# Mutating a minibinder against a bacterial YCII-related protein

Our target is a bacterial YCII-related domain-containing protein.

Target sequence: MKYMLLICRDEQAWDRLSVTERQQIYGESMELAQELTSRGQYLGGSPLHPSSSATSVRVRDGKRLVTDGPFAETREQLGGYMLIDVKDLDEAIAIAARIPLARTSTVEVRPVREGPPK

Starting minibinder: DARRELRRLIRIARRSNSEPLAFLVDRLEEVLDDDDDDDDDAILEMLSDAFEYAYENHYSRMDDEEADILLEIWRLLAALNERQERRRARRQ

Predicted complex (target, then binder):
């Protein structure tokens, strides 16, 4: 079963970290991704640029409406993602809990709808 | 040691012509070609910044081998930073 792990962070708190503190978070995330890859459980993932780099797009009455910034202004903003293929939700939650930002922020676990069988 | 392992990783990245690792590898090579033993805070900060840039801007483009190289570079940089922190603590 495939799950999207939406990795959020408080961007003000993130900016106050030292470079070495951010490196630790990134390194632990890469270690987890390597372990999942070795098990065939990692389908992809990446850090994302800050929410200030986001662009929101809507179409209303055939007109494109483009605004700077994220869809929602919240204390925690989306900062990265992992797509995983695991046995069940319990395993997905266990993996999400190993993501370093889960300790100070939120990882949202969202099941991916299965497409037709190949 | 850490310097020898970093030189090995540089050679691997150069042979593969890795564009995602190029900036980081250039910064590492500049530091490692200097025979001065001074691993000062400014040099380690420059390498840490280069690592962060590579991860934040290029990780999604890396294949498995490139991602493994980046992870090993991280482990070596973490060891160097830890050593430097112990040296500062000894100065009391």
């Amino acid at each position: 079963m495939k799950y999207m792990l939406l990795i959020c962070r408080d961007e003000q708190a993130w900016d106050r970290l030292s470079v070495t503190e951010r490196q630790q978070i990134y390194g632990e995330s890469m270690e987890l991704a390597q372990e999942l890859t070795s098990r065939g459980q990692y389908l992809g993932g990446s850090p994302l640029h800050p929410s200030s780099s986001a662009t929101s797009v809507r179409v209303r009455d055939g007109k494109r409406l483009v605004t700077d910034g994220p869809f929602a202004e919240t204390r925690e903003q989306l900062g990265g993602y992992m797509l995983i293929d695991v046995k069940d939700l319990d395993e997905a939650i266990a993996i999400a809990a190993r993501i370093p930002l889960a300790r100070t922020s939120t990882v949202e676990v969202r099941p991916v709808r299965e497409g037709p069988p190949k | 040691d850490a310097r020898r392992e970093l030189r090995r990783l540089i050679r691997i990245a150069r042979r593969s012509n890795s564009e995602p690792l190029a900036f980081l590898v250039d910064r590492l090579e500049e530091v490692l070609d200097d025979d001065d033993d001074d691993d000062d805070d400014a040099i380690l900060e420059m390498l840490s910044d280069a690592f962060e840039y590579a991860y934040e801007n290029h990780y999604s483009r890396m294949d498995d081998e490139e991602a493994d190289i980046l992870l090993e570079i991280w482990r070596l940089l973490a060891a160097l930073n830890e050593r430097q922190e112990r040296r500062r603590a000894r100065r009391q």

Nothing here is measured at the bench: the structures, and every effect on binding, are a model's predictions.

## E52W

We begin with E52W, in the binder's helix 3, which is predicted to diminish binding sharply. The glutamate forms a salt bridge with target R22 and lies against target Y26. With tryptophan, the model finds no reliable way to place the binder. Losing the charge, adding bulk, or both could be responsible. The starting design remains our template, the best so far.

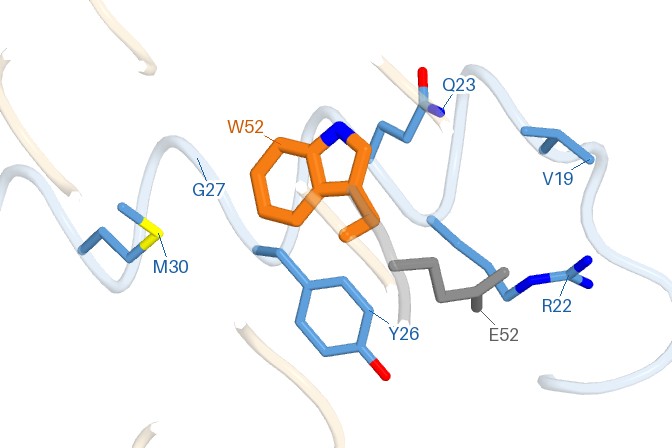
E52W near target R22 and Y26, with the old side chain gray, the new one orange and target residues blue. Throughout, dashed lines are the polar contacts of just the one model drawn; some don't hold up in repeat predictions, and the text doesn't count them.

## S48A

S48A, a turn earlier, leaves predicted binding about the same. The serine hydrogen-bonds to target Q23, while alanine rests against target V19 instead. Perhaps one small contact makes up for the other. We keep the serine.

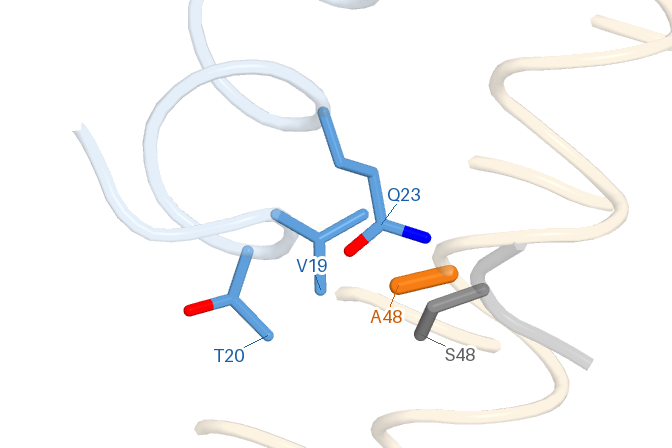
S48A beside target V19, T20 and Q23.

## D49N

Next door, D49N makes no real predicted difference. Aspartate and asparagine both only graze target V19, although binder S48 and E52 now settle against that valine. The charge at this peripheral position seems dispensable, and the template stands.

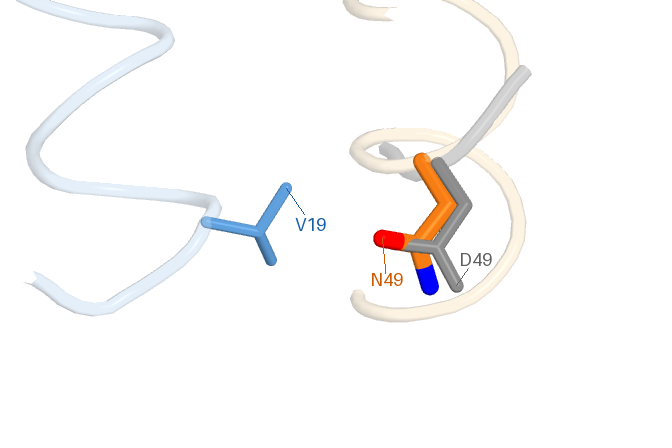
D49N beside target V19.

## L71K

Moving to helix 4, the L71K candidate is predicted to bind far more weakly. The leucine lies across target M30, E31 and Q34. Lysine keeps only Q34, now with a hydrogen bond, while binder F51 picks up target Y26. A nearby glutamate might seem to invite lysine, but no salt bridge appears. Nonpolar cover for the methionine probably matters more.

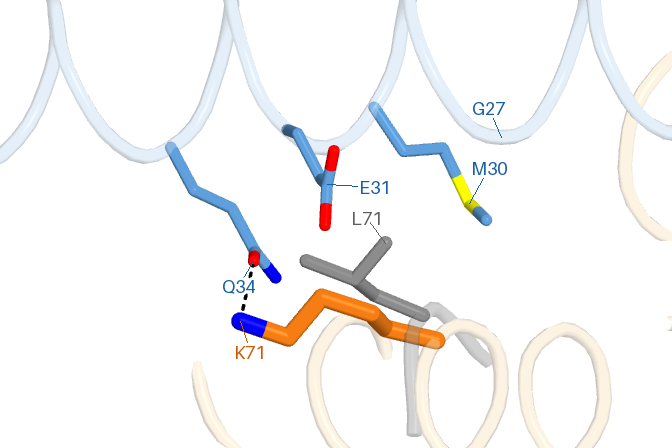
L71K among target M30, E31 and Q34.

## W74D

W74D, also in helix 4, is predicted to diminish binding. The tryptophan spreads over target Q23, Q24, G27, M30 and E31, and hydrogen-bonds to the backbone of Q23. Aspartate retains only hydrogen bonds to that glutamine. Binder E45, S48 and E52 gain contact with target V19, but apparently cannot replace a broad ring lying on the target's helix.

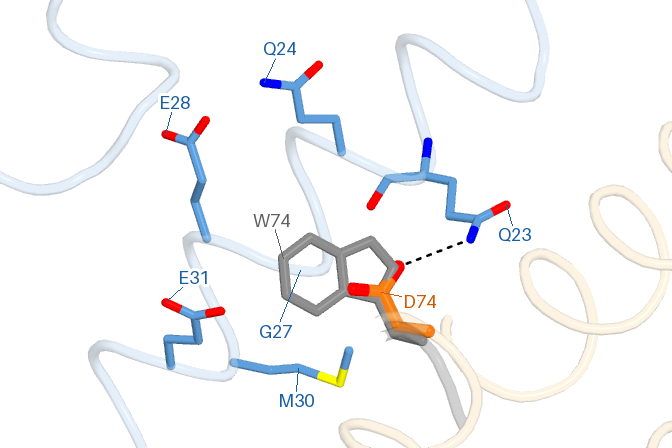
W74D facing target Q23, Q24, G27, M30 and E31.

## N57Q

With N57Q, in helix 3, the binder is predicted to bind more weakly. Both amides merely brush H49 in a target loop, so the contacts do not explain the loss.

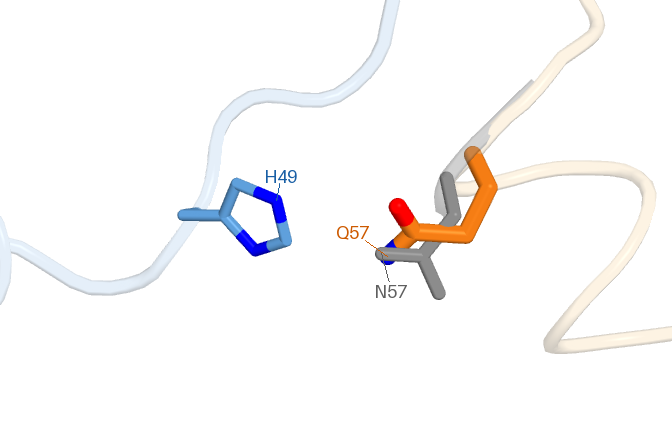
N57Q near target H49.

## F51W

Predicted binding holds steady with F51W. This helix 3 phenylalanine touches target Q23 and M30. Tryptophan keeps both and adds target Y26, but binder W74 loses its contact with M30. There seems to be room for a larger ring, with no net benefit, so F51 stays.

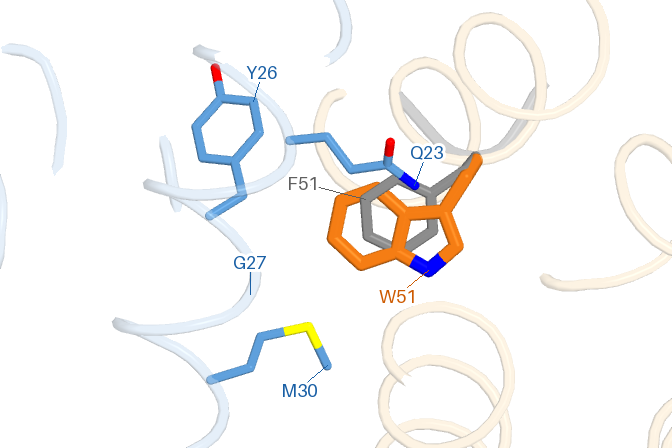
F51W with target Q23, Y26 and M30.

## D64P

D64P, in helix 4, is predicted to be neutral. The aspartate barely reaches target T37, and proline has no lasting contact with the target. This position appears to contribute little, and we leave it as it is.

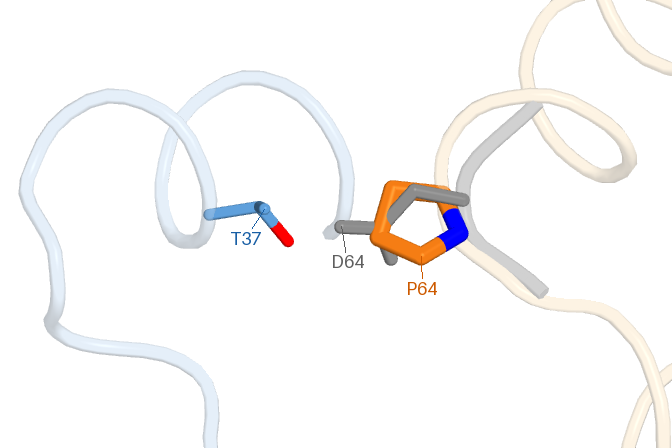
D64P near target T37.

## E56M

Back in helix 3, E56M is predicted to diminish binding. The glutamate both leans on target Y26 and hydrogen-bonds to it. Methionine keeps the packing and reaches target P47, but loses that bond. Binder E52 now bonds to Y26 instead, and binder S48 and F51 gain contacts too. Even so, the polar partner for the tyrosine seems better placed at 56.

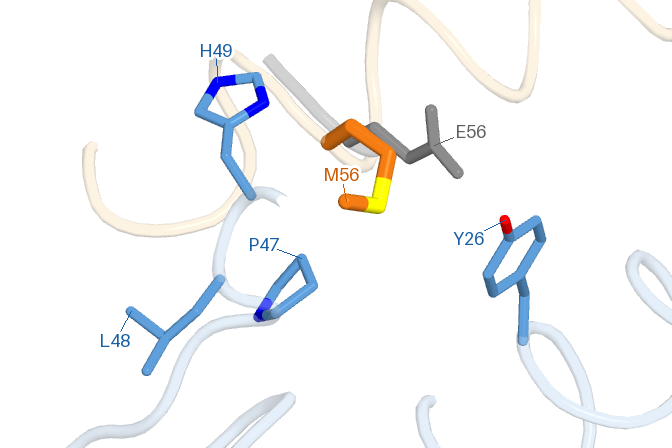
E56M beside target Y26, P47 and H49.

## E56W

At the same position, E56W is predicted to bind much more weakly than the template. The model cannot settle on a bound arrangement, so we have no new contacts to read. Like methionine, tryptophan removes the carboxylate that pairs with target Y26, and its rigid bulk may add a problem of fit.

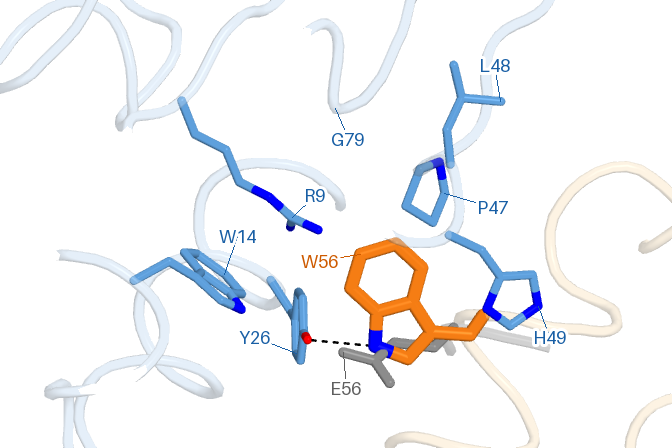
E56W with target W14, Y26, P47 and H49.

## W74Y

W74Y is predicted to boost binding. Tyrosine still covers target Q23, Q24, G27 and M30, though it gives up E31 and the hydrogen bond to the backbone of Q23. Meanwhile, binder R75 gains a hydrogen bond to target Q34, and binder S48 meets target V19.

Think back to aspartate, which kept hydrogen bonds and lost the packing. A flat ring over the target's glycine, which has no side chain in the way, seems to be what counts, and the smaller ring may seat more comfortably. This candidate becomes the template.

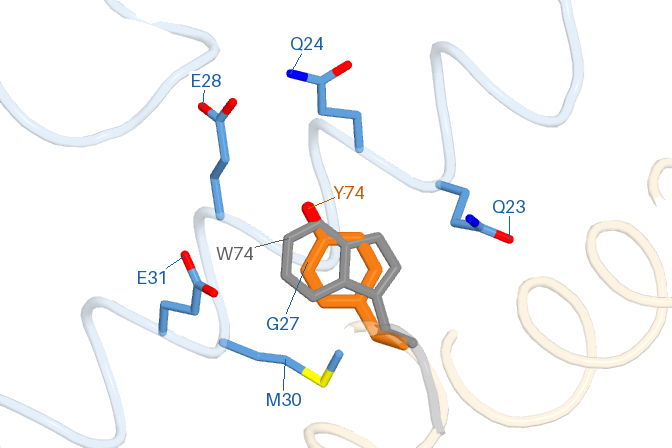
W74Y facing target Q23, Q24, G27 and M30.

## A67F

Adding A67F, in helix 4, gives a candidate predicted to bind more tightly than the new template. Alanine makes no steady contact, whereas phenylalanine reaches target M30. Binder F51 and Y59 both let go of that methionine, and Y59 now hydrogen-bonds to target Y42 and touches target S46. The gain could come from the longer side chain or from this rearrangement. We carry both W74Y and A67F forward.

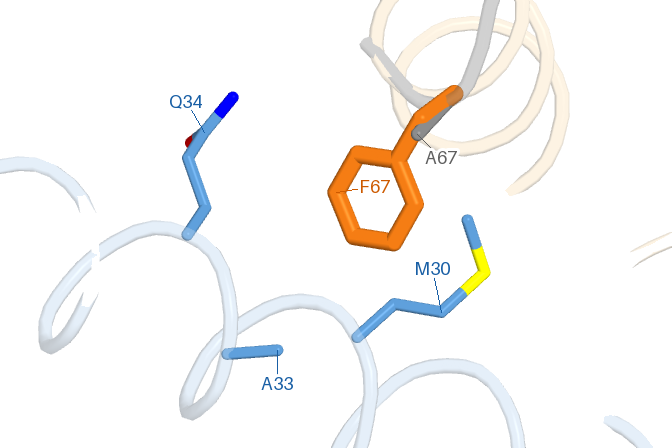
A67F near target M30, A33 and Q34.

## L77A

L77A, further along helix 4, is predicted to diminish binding severely. The leucine presses against target Q23, which alanine hardly reaches. Binder F51 gains target Y26 and M30, while binder E52 loses target V19. That is a large penalty for a modest contact, so the leucine may also brace the binder's own helices.

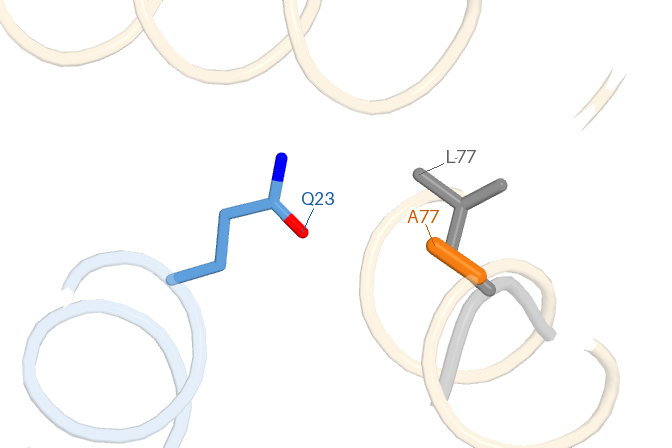
L77A beside target Q23.

## F67K

With F67K, predicted binding is essentially unchanged. Lysine has no steady target contact, and binder F51, Y59 and Y74 take up target M30 in the ring's place. Y59 also leaves target Y42 and S46. So neither the phenyl contact nor that rearrangement looks essential, and the contacts leave unexplained why both longer residues fare better than alanine. The template keeps F67.

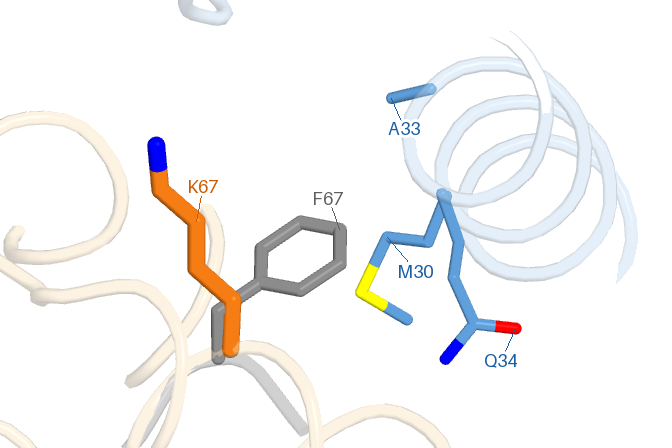
F67K near target M30, A33 and Q34.

## Y59I

Y59I, in helix 3, neither boosts nor diminishes predicted binding appreciably. The tyrosine hydrogen-bonds to target Y42 and rests on S46 and P47 in a target strand. Isoleucine keeps only P47, suggesting that nonpolar contact with the proline is enough. Y59 stays.

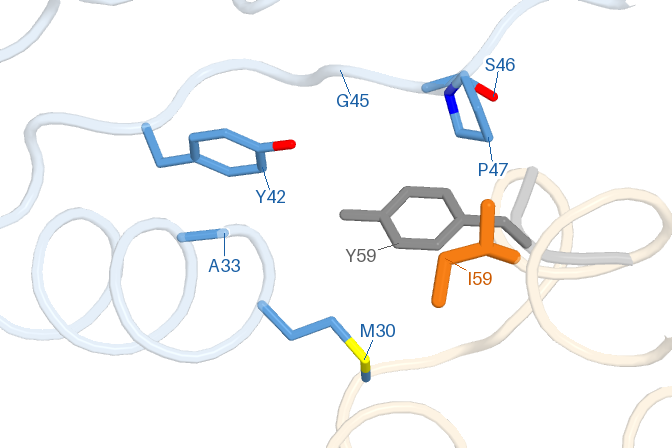
Y59I with target Y42, S46 and P47.

## L77I

The L77I candidate is predicted to bind more weakly. Isoleucine only skims target Q23, where leucine sits against it, and binder F51 regains target M30. Isoleucine has leucine's size but branches closer to the backbone. Together with the larger loss for alanine, this suggests that both bulk and shape matter here.

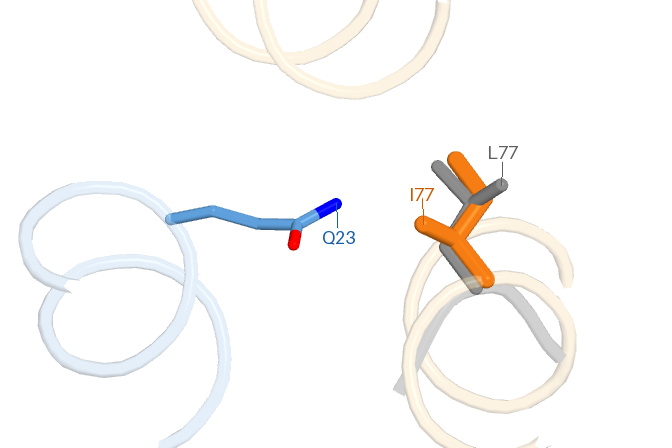
L77I beside target Q23.

## H58I

For H58I, in helix 3, the model predicts much weaker binding. Neither side chain holds a contact with the target, yet the interface shifts. Binder E52 loses its salt bridge to target R22 and its contact with V19, and binder S48 loses its bond to target Q23. New contacts to target Y26 and M30 evidently do not compensate. The effect is presumably indirect, perhaps through the way the binder's helices sit.

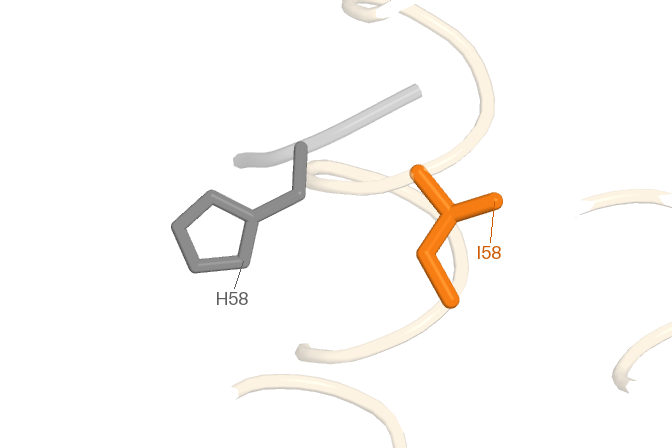
H58I, with no target residue close enough to be drawn.

## D49V

D49V is predicted to bind about as well as the template. Valine makes a proper contact with target V19, which aspartate only grazes. As with asparagine, this edge position seems indifferent to the change, and we keep D49.

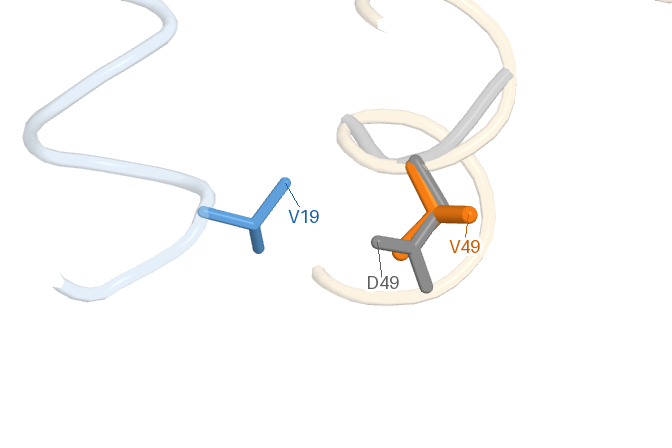
D49V beside target V19.

## F51D

F51D is predicted to diminish binding drastically. In the template, the phenylalanine lies against target Q23; with aspartate, no dependable bound structure emerges. Since tryptophan is tolerated here, the likely problem is replacing a large aromatic group with a small charged one in a sheltered spot.

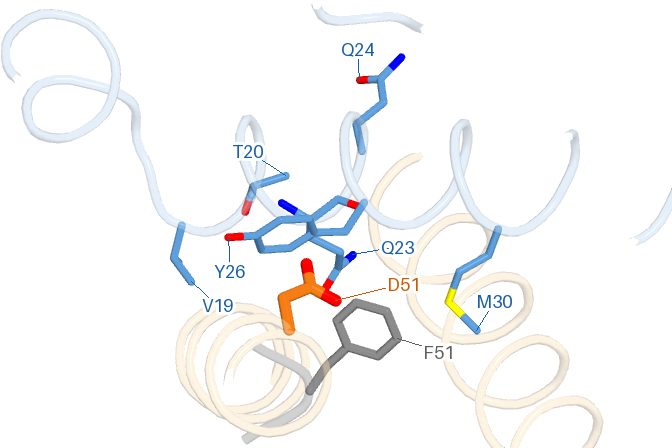
F51D laid onto the template's pose, with target Q23, Y26 and M30.

## What this target asks of a binder

Our best design carries W74Y and A67F. It is predicted to bind more tightly than the starting design, with a confidently modelled interface.

Final sequence: DARRELRRLIRIARRSNSEPLAFLVDRLEEVLDDDDDDDDDAILEMLSDAFEYAYENHYSRMDDEEFDILLEIYRLLAALNERQERRRARRQ

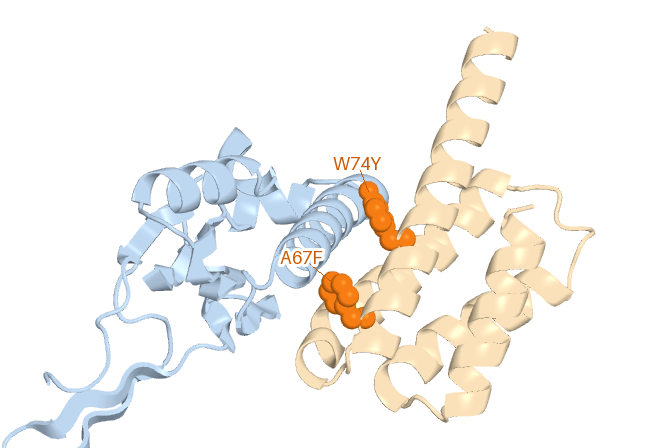
The final complex, with the target pale blue, the binder pale orange and the side chains that differ from the start as orange spheres.

The predictions favor aromatic and nonpolar side chains on binder helices 3 and 4, covering the target helix around Q23, G27 and M30. On the binder, that means a ring at 51, tyrosine in preference to tryptophan at 74, and leucine at 71 and 77. At 67, phenylalanine is favored over alanine, though lysine does about as well. Binder Y55 and L70 also cover target M30, but are untested.

Around this patch, the predictions favor keeping binder E52 paired with target R22, and binder E56 with target Y26. Binder D68 and R75, also untested, add polar links to target Q34 and, for R75, E31. Binder positions 48, 49, 59 and 64 tolerate the mutations tried.

They disfavor aspartate at binder positions 51 and 74, lysine at 71, alanine or isoleucine at 77, and large nonpolar replacements for the two glutamates. They also favor leaving binder N57 and H58 alone: a residue can matter to predicted binding while making little or no contact with the target.